The site on TsaE, an ATPase subunit of the tRNA threonylcarbamoylation machinery in Kingella negevensis, poses a mixed chemical problem. Arginines, acidic groups and polar loops lie among exposed hydrophobic side chains, so a binder must cover nonpolar surface without stranding charges or hydrogen-bonding groups. All structures and binding effects here are predictions from computer models, not measurements.

Target sequence: MPYTQFLADETATIQFGRQCAALFRAPAIVYLNGDLGAGKTTFTRGLLRGMGHTGTVKSPTYAIVESYTLPEITINHFDLYRFSTAEEWEDAGLDDLTPNSLCLIEWAQQGSDYVPAPDYIIEFTHQDNGRQCIIHAQTPNAQKELAQWQTTYSTAAN

Starting minibinder: SEEETRKKLEEFRKVLEENRKEAEEKDKNGDLEKLENVLKEGKPSDAKWLKKLADALAKFVVRTNLSKELKFVLSDYYHYFDDEAYELSQ

This 90-residue binder meets the target through helices 3 and 4. It is the first template, the best design so far, against which each mutant is compared.

## Mutant 1

Valine in place of Ser75 with glutamate in place of Tyr86 is evaluated for binding, and the predicted call is neutral. On helix 4, Val75 keeps the target's Leu36 and adds its Tyr81. Glu86 gives up target Ile14 but forms salt bridges with Arg45 and Arg49, perhaps an even trade of nonpolar contact for charge pairing. The template stays.

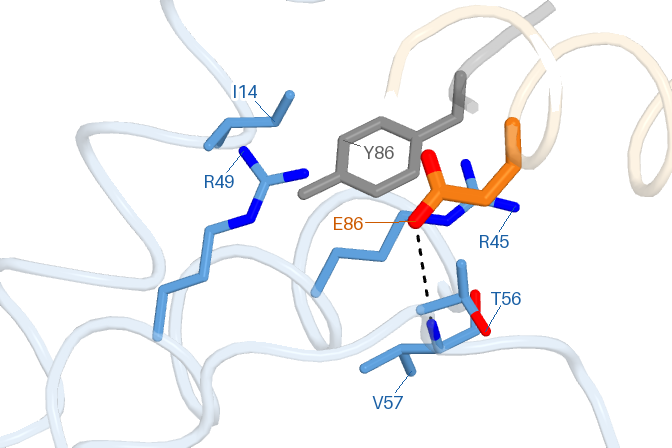
Glutamate in place of Tyr86 near target Ile14, Arg45 and Arg49, with the old side chain gray, the new orange and target residues blue. These views use one predicted model apiece and draw its polar contacts as dashes; the text follows the consensus of the predictions, so the two can differ.

## Mutant 2

With tyrosine in place of Phe72 and tryptophan in place of Asp83, predicted binding falls far short of the template's. Position 72, on helix 4, loses its contact and backbone hydrogen bond with target Arg82. Trp83 reaches target Thr56 but, being uncharged, forfeits the salt bridge to Arg45. Either loss could matter.

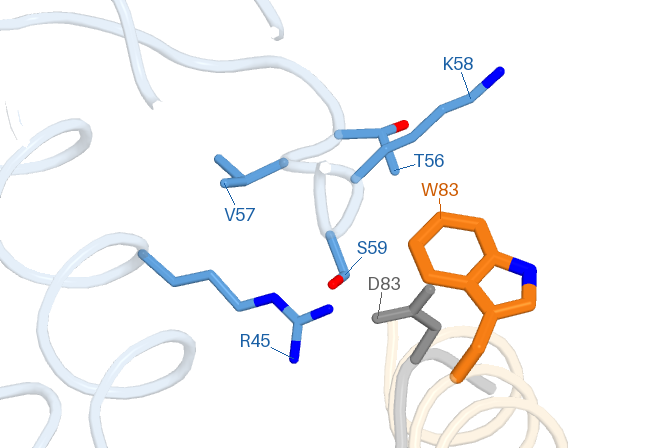
Tryptophan in place of Asp83, with target Arg45, Thr56 and Lys58.

## Mutant 3

With asparagine in place of both Lys51 and Tyr78, computed affinity is much lower. On helix 3, the salt bridge to target Glu10 becomes a hydrogen bond. On helix 4, tyrosine covers target Leu36 and Gly37, whereas the small amide reaches only Leu36.

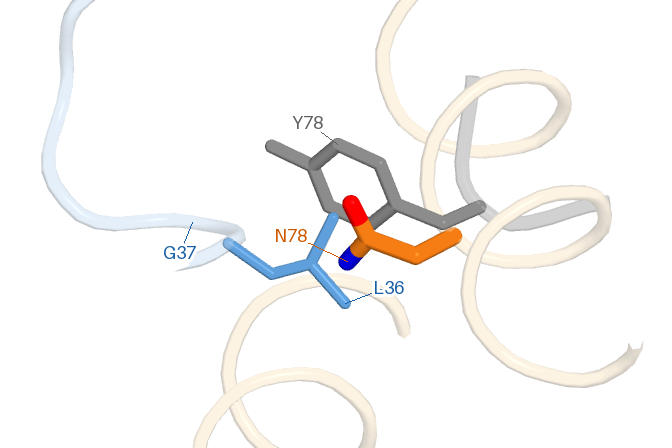
Asparagine in place of Tyr78, with target Leu36 and Gly37.

## Mutant 4

The binder carrying glycine in place of Lys71 is predicted to underperform the template. Both residues only graze target Tyr81, so contacts do not explain the drop. Glycine's flexibility may destabilize helix 4.

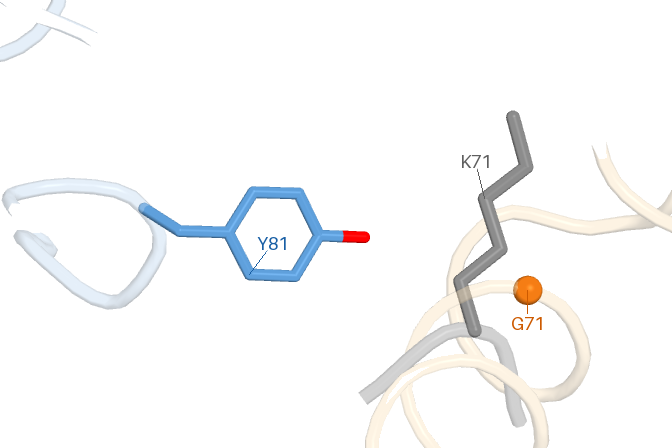
Glycine in place of Lys71, with target Tyr81.

## Mutant 5

With isoleucine in place of Val73 and tryptophan in place of Tyr86, the modelled complex seems more tightly bound. Position 73 makes no lasting target contact with either residue. Trp86 keeps target Ile14 and Arg45 and lies against Arg49 instead of hydrogen bonding to it. A broad indole suits arginine's flat, charged tip, though the mutations are not tested apart. Binder His79 and Asp83 also gain hydrogen bonds to target Ser59. This becomes the template.

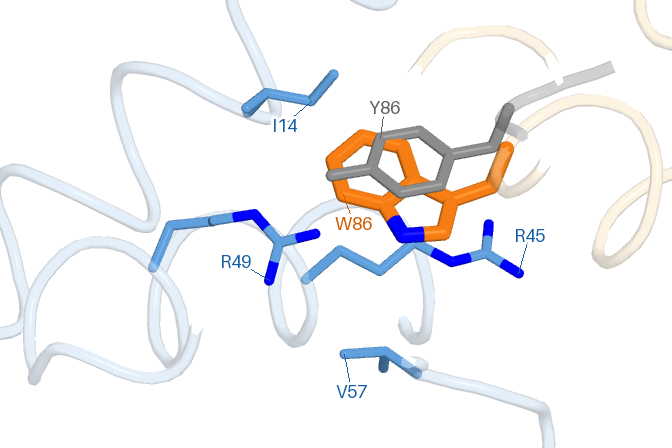
Tryptophan in place of Tyr86, with target Ile14, Arg45 and Arg49.

## Mutant 6

Aspartate in place of Ala58 with threonine in place of Ser75 draws a strongly unfavorable prediction. On helix 3, Asp58 gains target Gly37 and a salt bridge to Arg131 but abandons Leu36. Thr75 loses serine's hydrogen bond to target Tyr81. A charge may be a poor substitute for a methyl beside leucine.

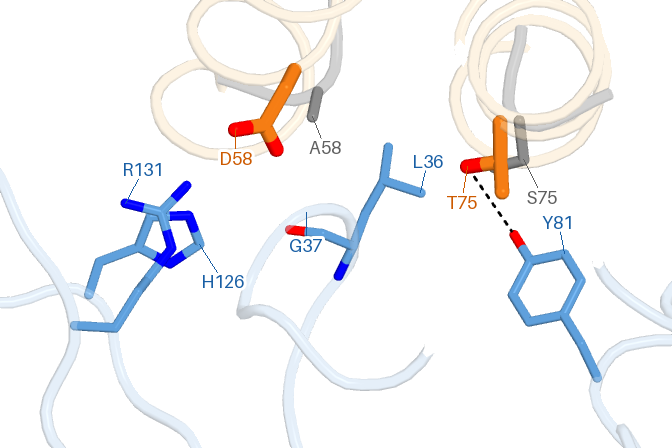
Aspartate in place of Ala58 and threonine in place of Ser75, with target Leu36, Tyr81 and Arg131.

## Mutant 7

The mutant with glutamate in place of Asp82 and tyrosine in place of Glu87 trails the template in computed binding. Glu82 keeps both the salt bridge to target Arg45 and the like-charge approach to Glu10. Tyr87, late in helix 4, loses contact with target Thr56 and a hydrogen bond to the Val57 backbone. The cost cannot be assigned to either mutation.

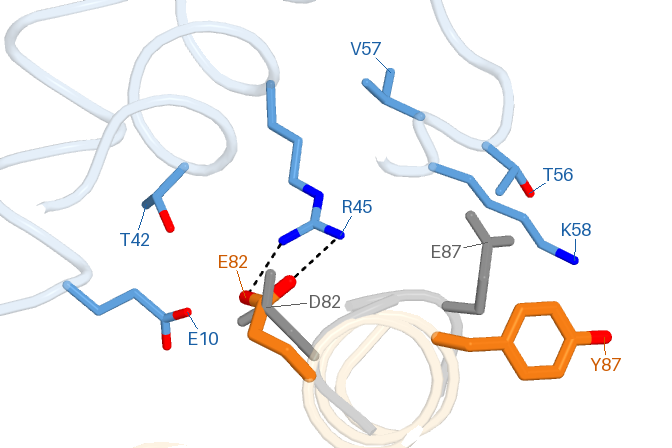
Glutamate in place of Asp82 and tyrosine in place of Glu87, with target Glu10, Arg45, Thr56 and Val57.

## Mutant 8

With serine in place of Asp83, predicted affinity is lower. The aspartate pairs with target Arg45 and hydrogen bonds to both backbone and side chain of Ser59. Serine retains only contact with target Lys58, and binder His79 loses Ser59 too. The carboxylate appears to organize this polar network.

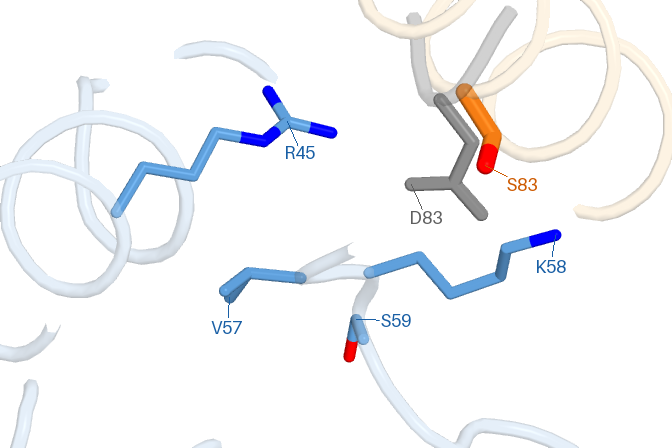
Serine in place of Asp83, with target Arg45, Lys58 and Ser59.

## Mutant 9

This binder carries isoleucine in place of Val61 and asparagine in place of Asp82, and is expected to bind far less well than the template. On helix 3, Ile61 still touches target Leu36. Neutral Asn82 removes the repulsion with target Glu10 but also the Arg45 salt bridge. That bridge may outweigh the repulsion, although isoleucine's bulk could contribute.

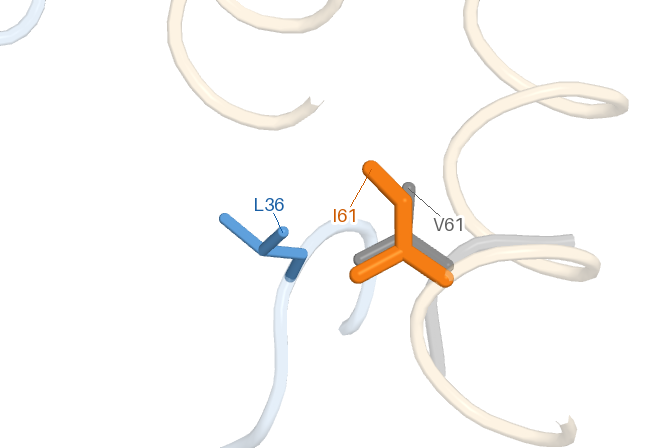
Isoleucine in place of Val61, with target Leu36.

## Mutant 10

With valine in place of Phe72 and leucine in place of His79, the predicted complex is much looser. Val72 hardly reaches target Tyr81 and Arg82, which the ring contacts. His79, midway along helix 4, hydrogen bonds to target Ser59 and Thr61. Leucine cannot serve these hydroxyls and only rests against Thr61.

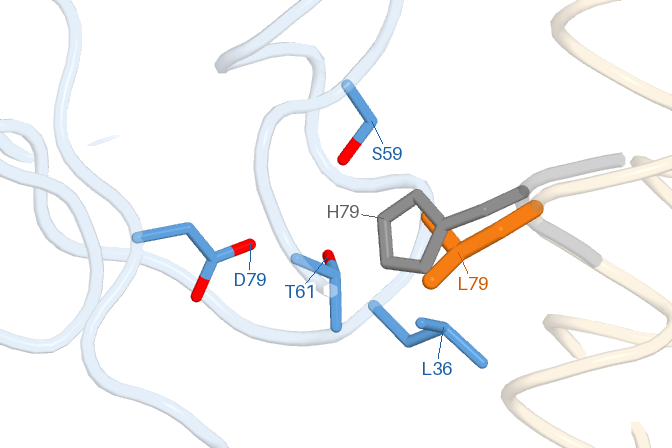
Leucine in place of His79, with target Leu36, Ser59 and Thr61.

## Mutant 11

For glutamate in place of Asp83 with phenylalanine in place of Trp86, the computed call is strongly unfavorable. Glu83 keeps the hydrogen bond to target Ser59's backbone but loses its side chain and the Arg45 bridge, suggesting that length matters as well as charge. The smaller Phe86 retains target Arg45 but misses Ile14 and Arg49.

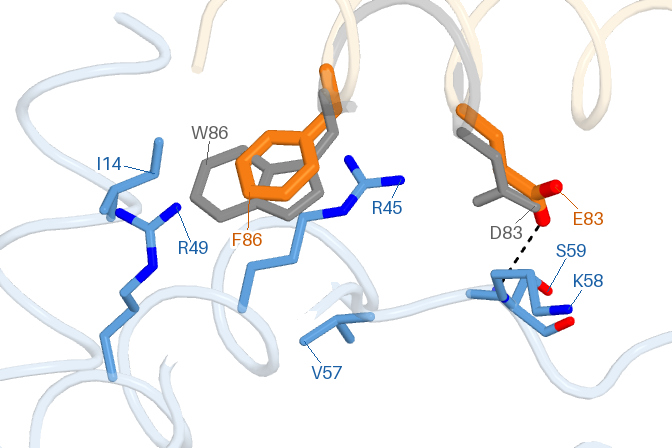
Glutamate in place of Asp83 and phenylalanine in place of Trp86, with target Ile14, Arg45, Arg49 and Ser59.

## Mutant 12

With histidine in place of Ser75, predicted binding outperforms the template's. Histidine keeps contact with target Leu36 and Tyr81, reaches Trp107, and hydrogen bonds to target Asp79 instead of Tyr81. The imidazole seems to offer both a ring for the aromatics and a donor for the acid, which the valine and threonine tried here cannot match. This becomes the template.

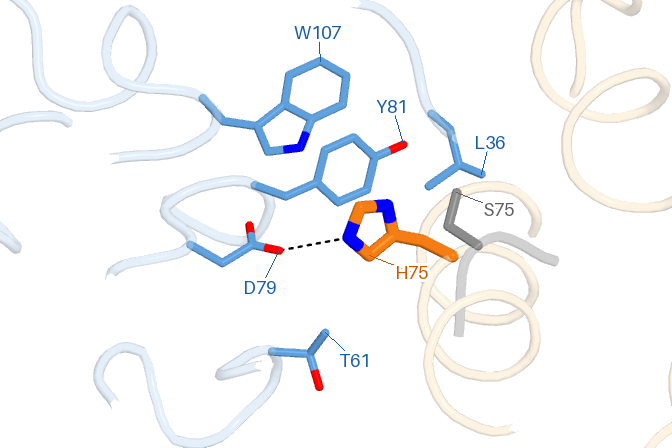
Histidine in place of Ser75, with target Leu36, Asp79, Tyr81 and Trp107.

## Mutant 13

With phenylalanine in place of Val62 and valine in place of Tyr78, modelled affinity is far lower. On helix 3, Phe62 keeps target Asp35 but exchanges Leu36 for His126, while Val78 loses target Gly37. Both mutations thin the cover over the same loop, a plausible cause.

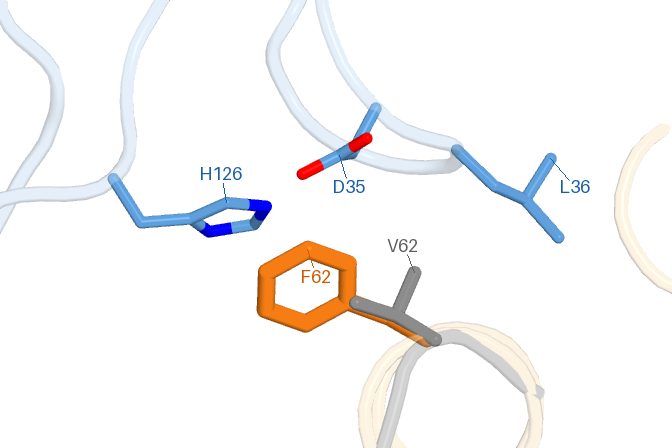
Phenylalanine in place of Val62, with target Asp35, Leu36 and His126.

## Mutant 14

The binder carrying isoleucine in place of Phe72 and proline in place of Asp76 is predicted to surpass the template. Ile72 still touches target Arg82 but loses Tyr81 and the backbone hydrogen bond. Pro76 trades a salt bridge with Arg82 for contact with target Thr61, Tyr62 and Arg82, while binder His75 shifts from Leu36 toward Asp79. Proline often strains a helix, but its compact ring may fit this surface well. Neither mutation is isolated, and both enter the template.

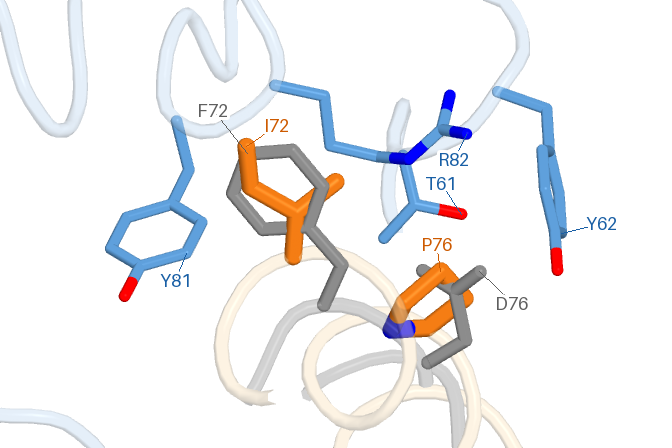
Proline in place of Asp76 and isoleucine in place of Phe72, with target Thr61, Tyr62, Tyr81 and Arg82.

## Mutant 15

With alanine in place of Glu87, the modelled complex seems about as tightly bound. Contacts with target Thr56 and the Val57 backbone vanish, so they apparently add little. The template keeps Glu87.

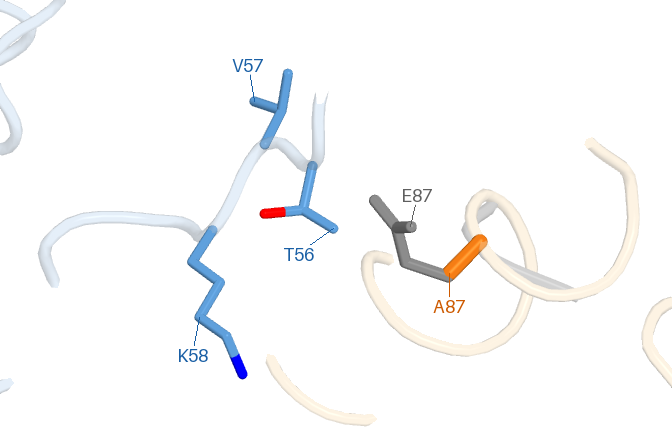
Alanine in place of Glu87, with target Thr56 and Val57.

## Mutant 16

Tyrosine in place of Lys71 with arginine in place of Tyr78 receives a strongly unfavorable prediction. In the template, Lys71 touches target Tyr81 and Tyr78 covers Leu36 and Gly37. The mutant yields no reliable binding arrangement, so its contacts cannot explain the result.

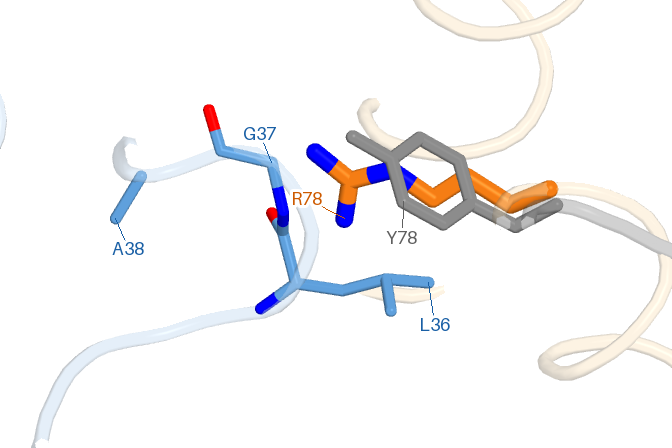
Arginine in place of Tyr78, laid onto the template's pose, with target Leu36, Gly37 and Ala38.

## Mutant 17

With glutamate in place of Tyr78 and leucine in place of Asp82, computed binding lags far behind the template's. The mutations remove the ring over target Leu36 and Gly37 and an acid that pairs with Arg45. The mutant's placement is again too uncertain to read new contacts.

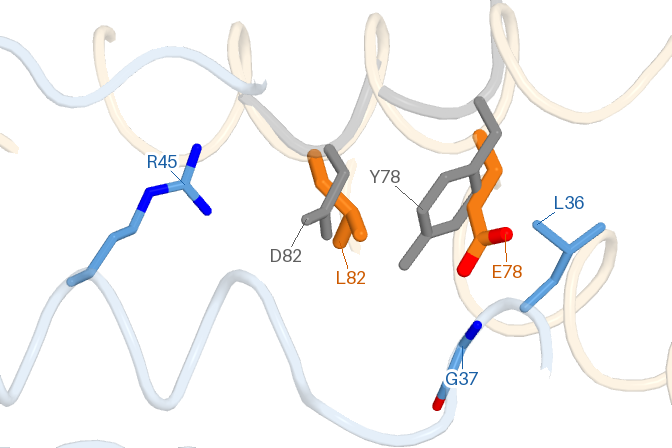
Glutamate in place of Tyr78 and leucine in place of Asp82, with target Leu36, Gly37 and Arg45.

## Mutant 18

With tryptophan in place of Asp83, predicted affinity is much lower. The indole touches target Thr56, Val57 and Lys58 and hydrogen bonds to the Val57 backbone, but loses Arg45 and Ser59. Binder His79 and Glu87 lose hydrogen bonds as well. Added bulk apparently cannot replace the aspartate's network, and this mutation alone could account for mutant 2.

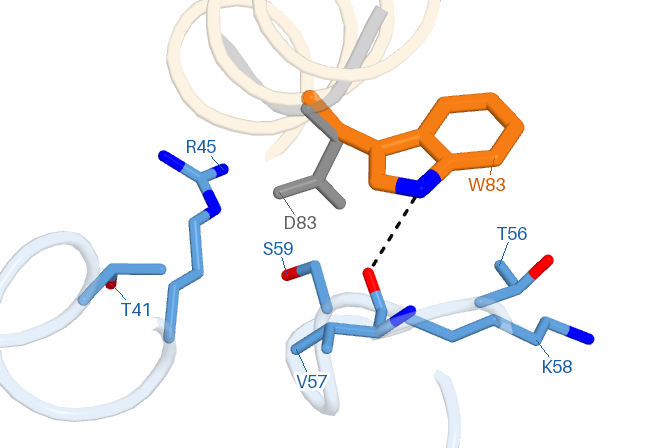
Tryptophan in place of Asp83, with target Arg45, Thr56, Val57, Lys58 and Ser59.

## The resulting design

The best design is mutant 14, carrying Ile72, Ile73, His75, Pro76 and Trp86. It is predicted to bind far better than the start, with a confidently modelled interface.

Final sequence: SEEETRKKLEEFRKVLEENRKEAEEKDKNGDLEKLENVLKEGKPSDAKWLKKLADALAKFVVRTNLSKELKIILHPYYHYFDDEAWELSQ

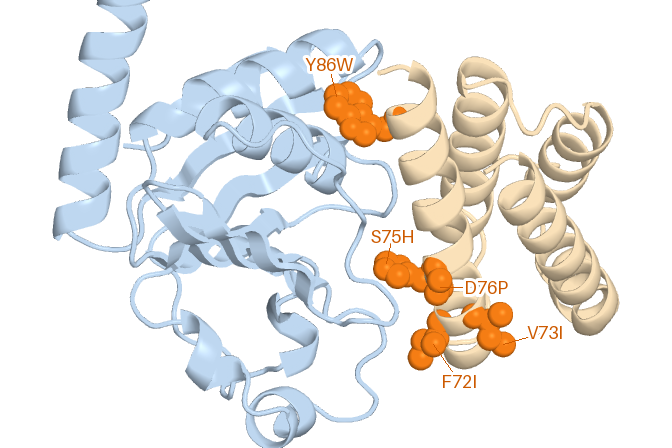
The final complex, with the target pale blue, the binder pale orange and side chains that differ from the start as orange spheres.

## What the target wants

The clearest predictions favor aspartate at binder position 83, joining target Arg45 and Ser59, and histidine at 75, meeting target Asp79, Tyr81 and Trp107.

Paired mutations give less certain guidance. They favor tryptophan at binder position 86 against target Ile14, Arg45 and Arg49, an acid at 82 for Arg45, and histidine at 79 for Ser59. Isoleucine at 72 and proline at 76 do well together around target Arg82. Over the target's Leu36 loop, the predictions favor small nonpolar residues at 58, 61 and 62, and tyrosine at 78, whose every replacement occurs in a far poorer mutant. Binder Lys51 pairs with target Glu10, while position 87 tolerates alanine.

The predictions disfavor glycine at binder position 71, serine or tryptophan at 83 and, more tentatively, new charges beside target Leu36.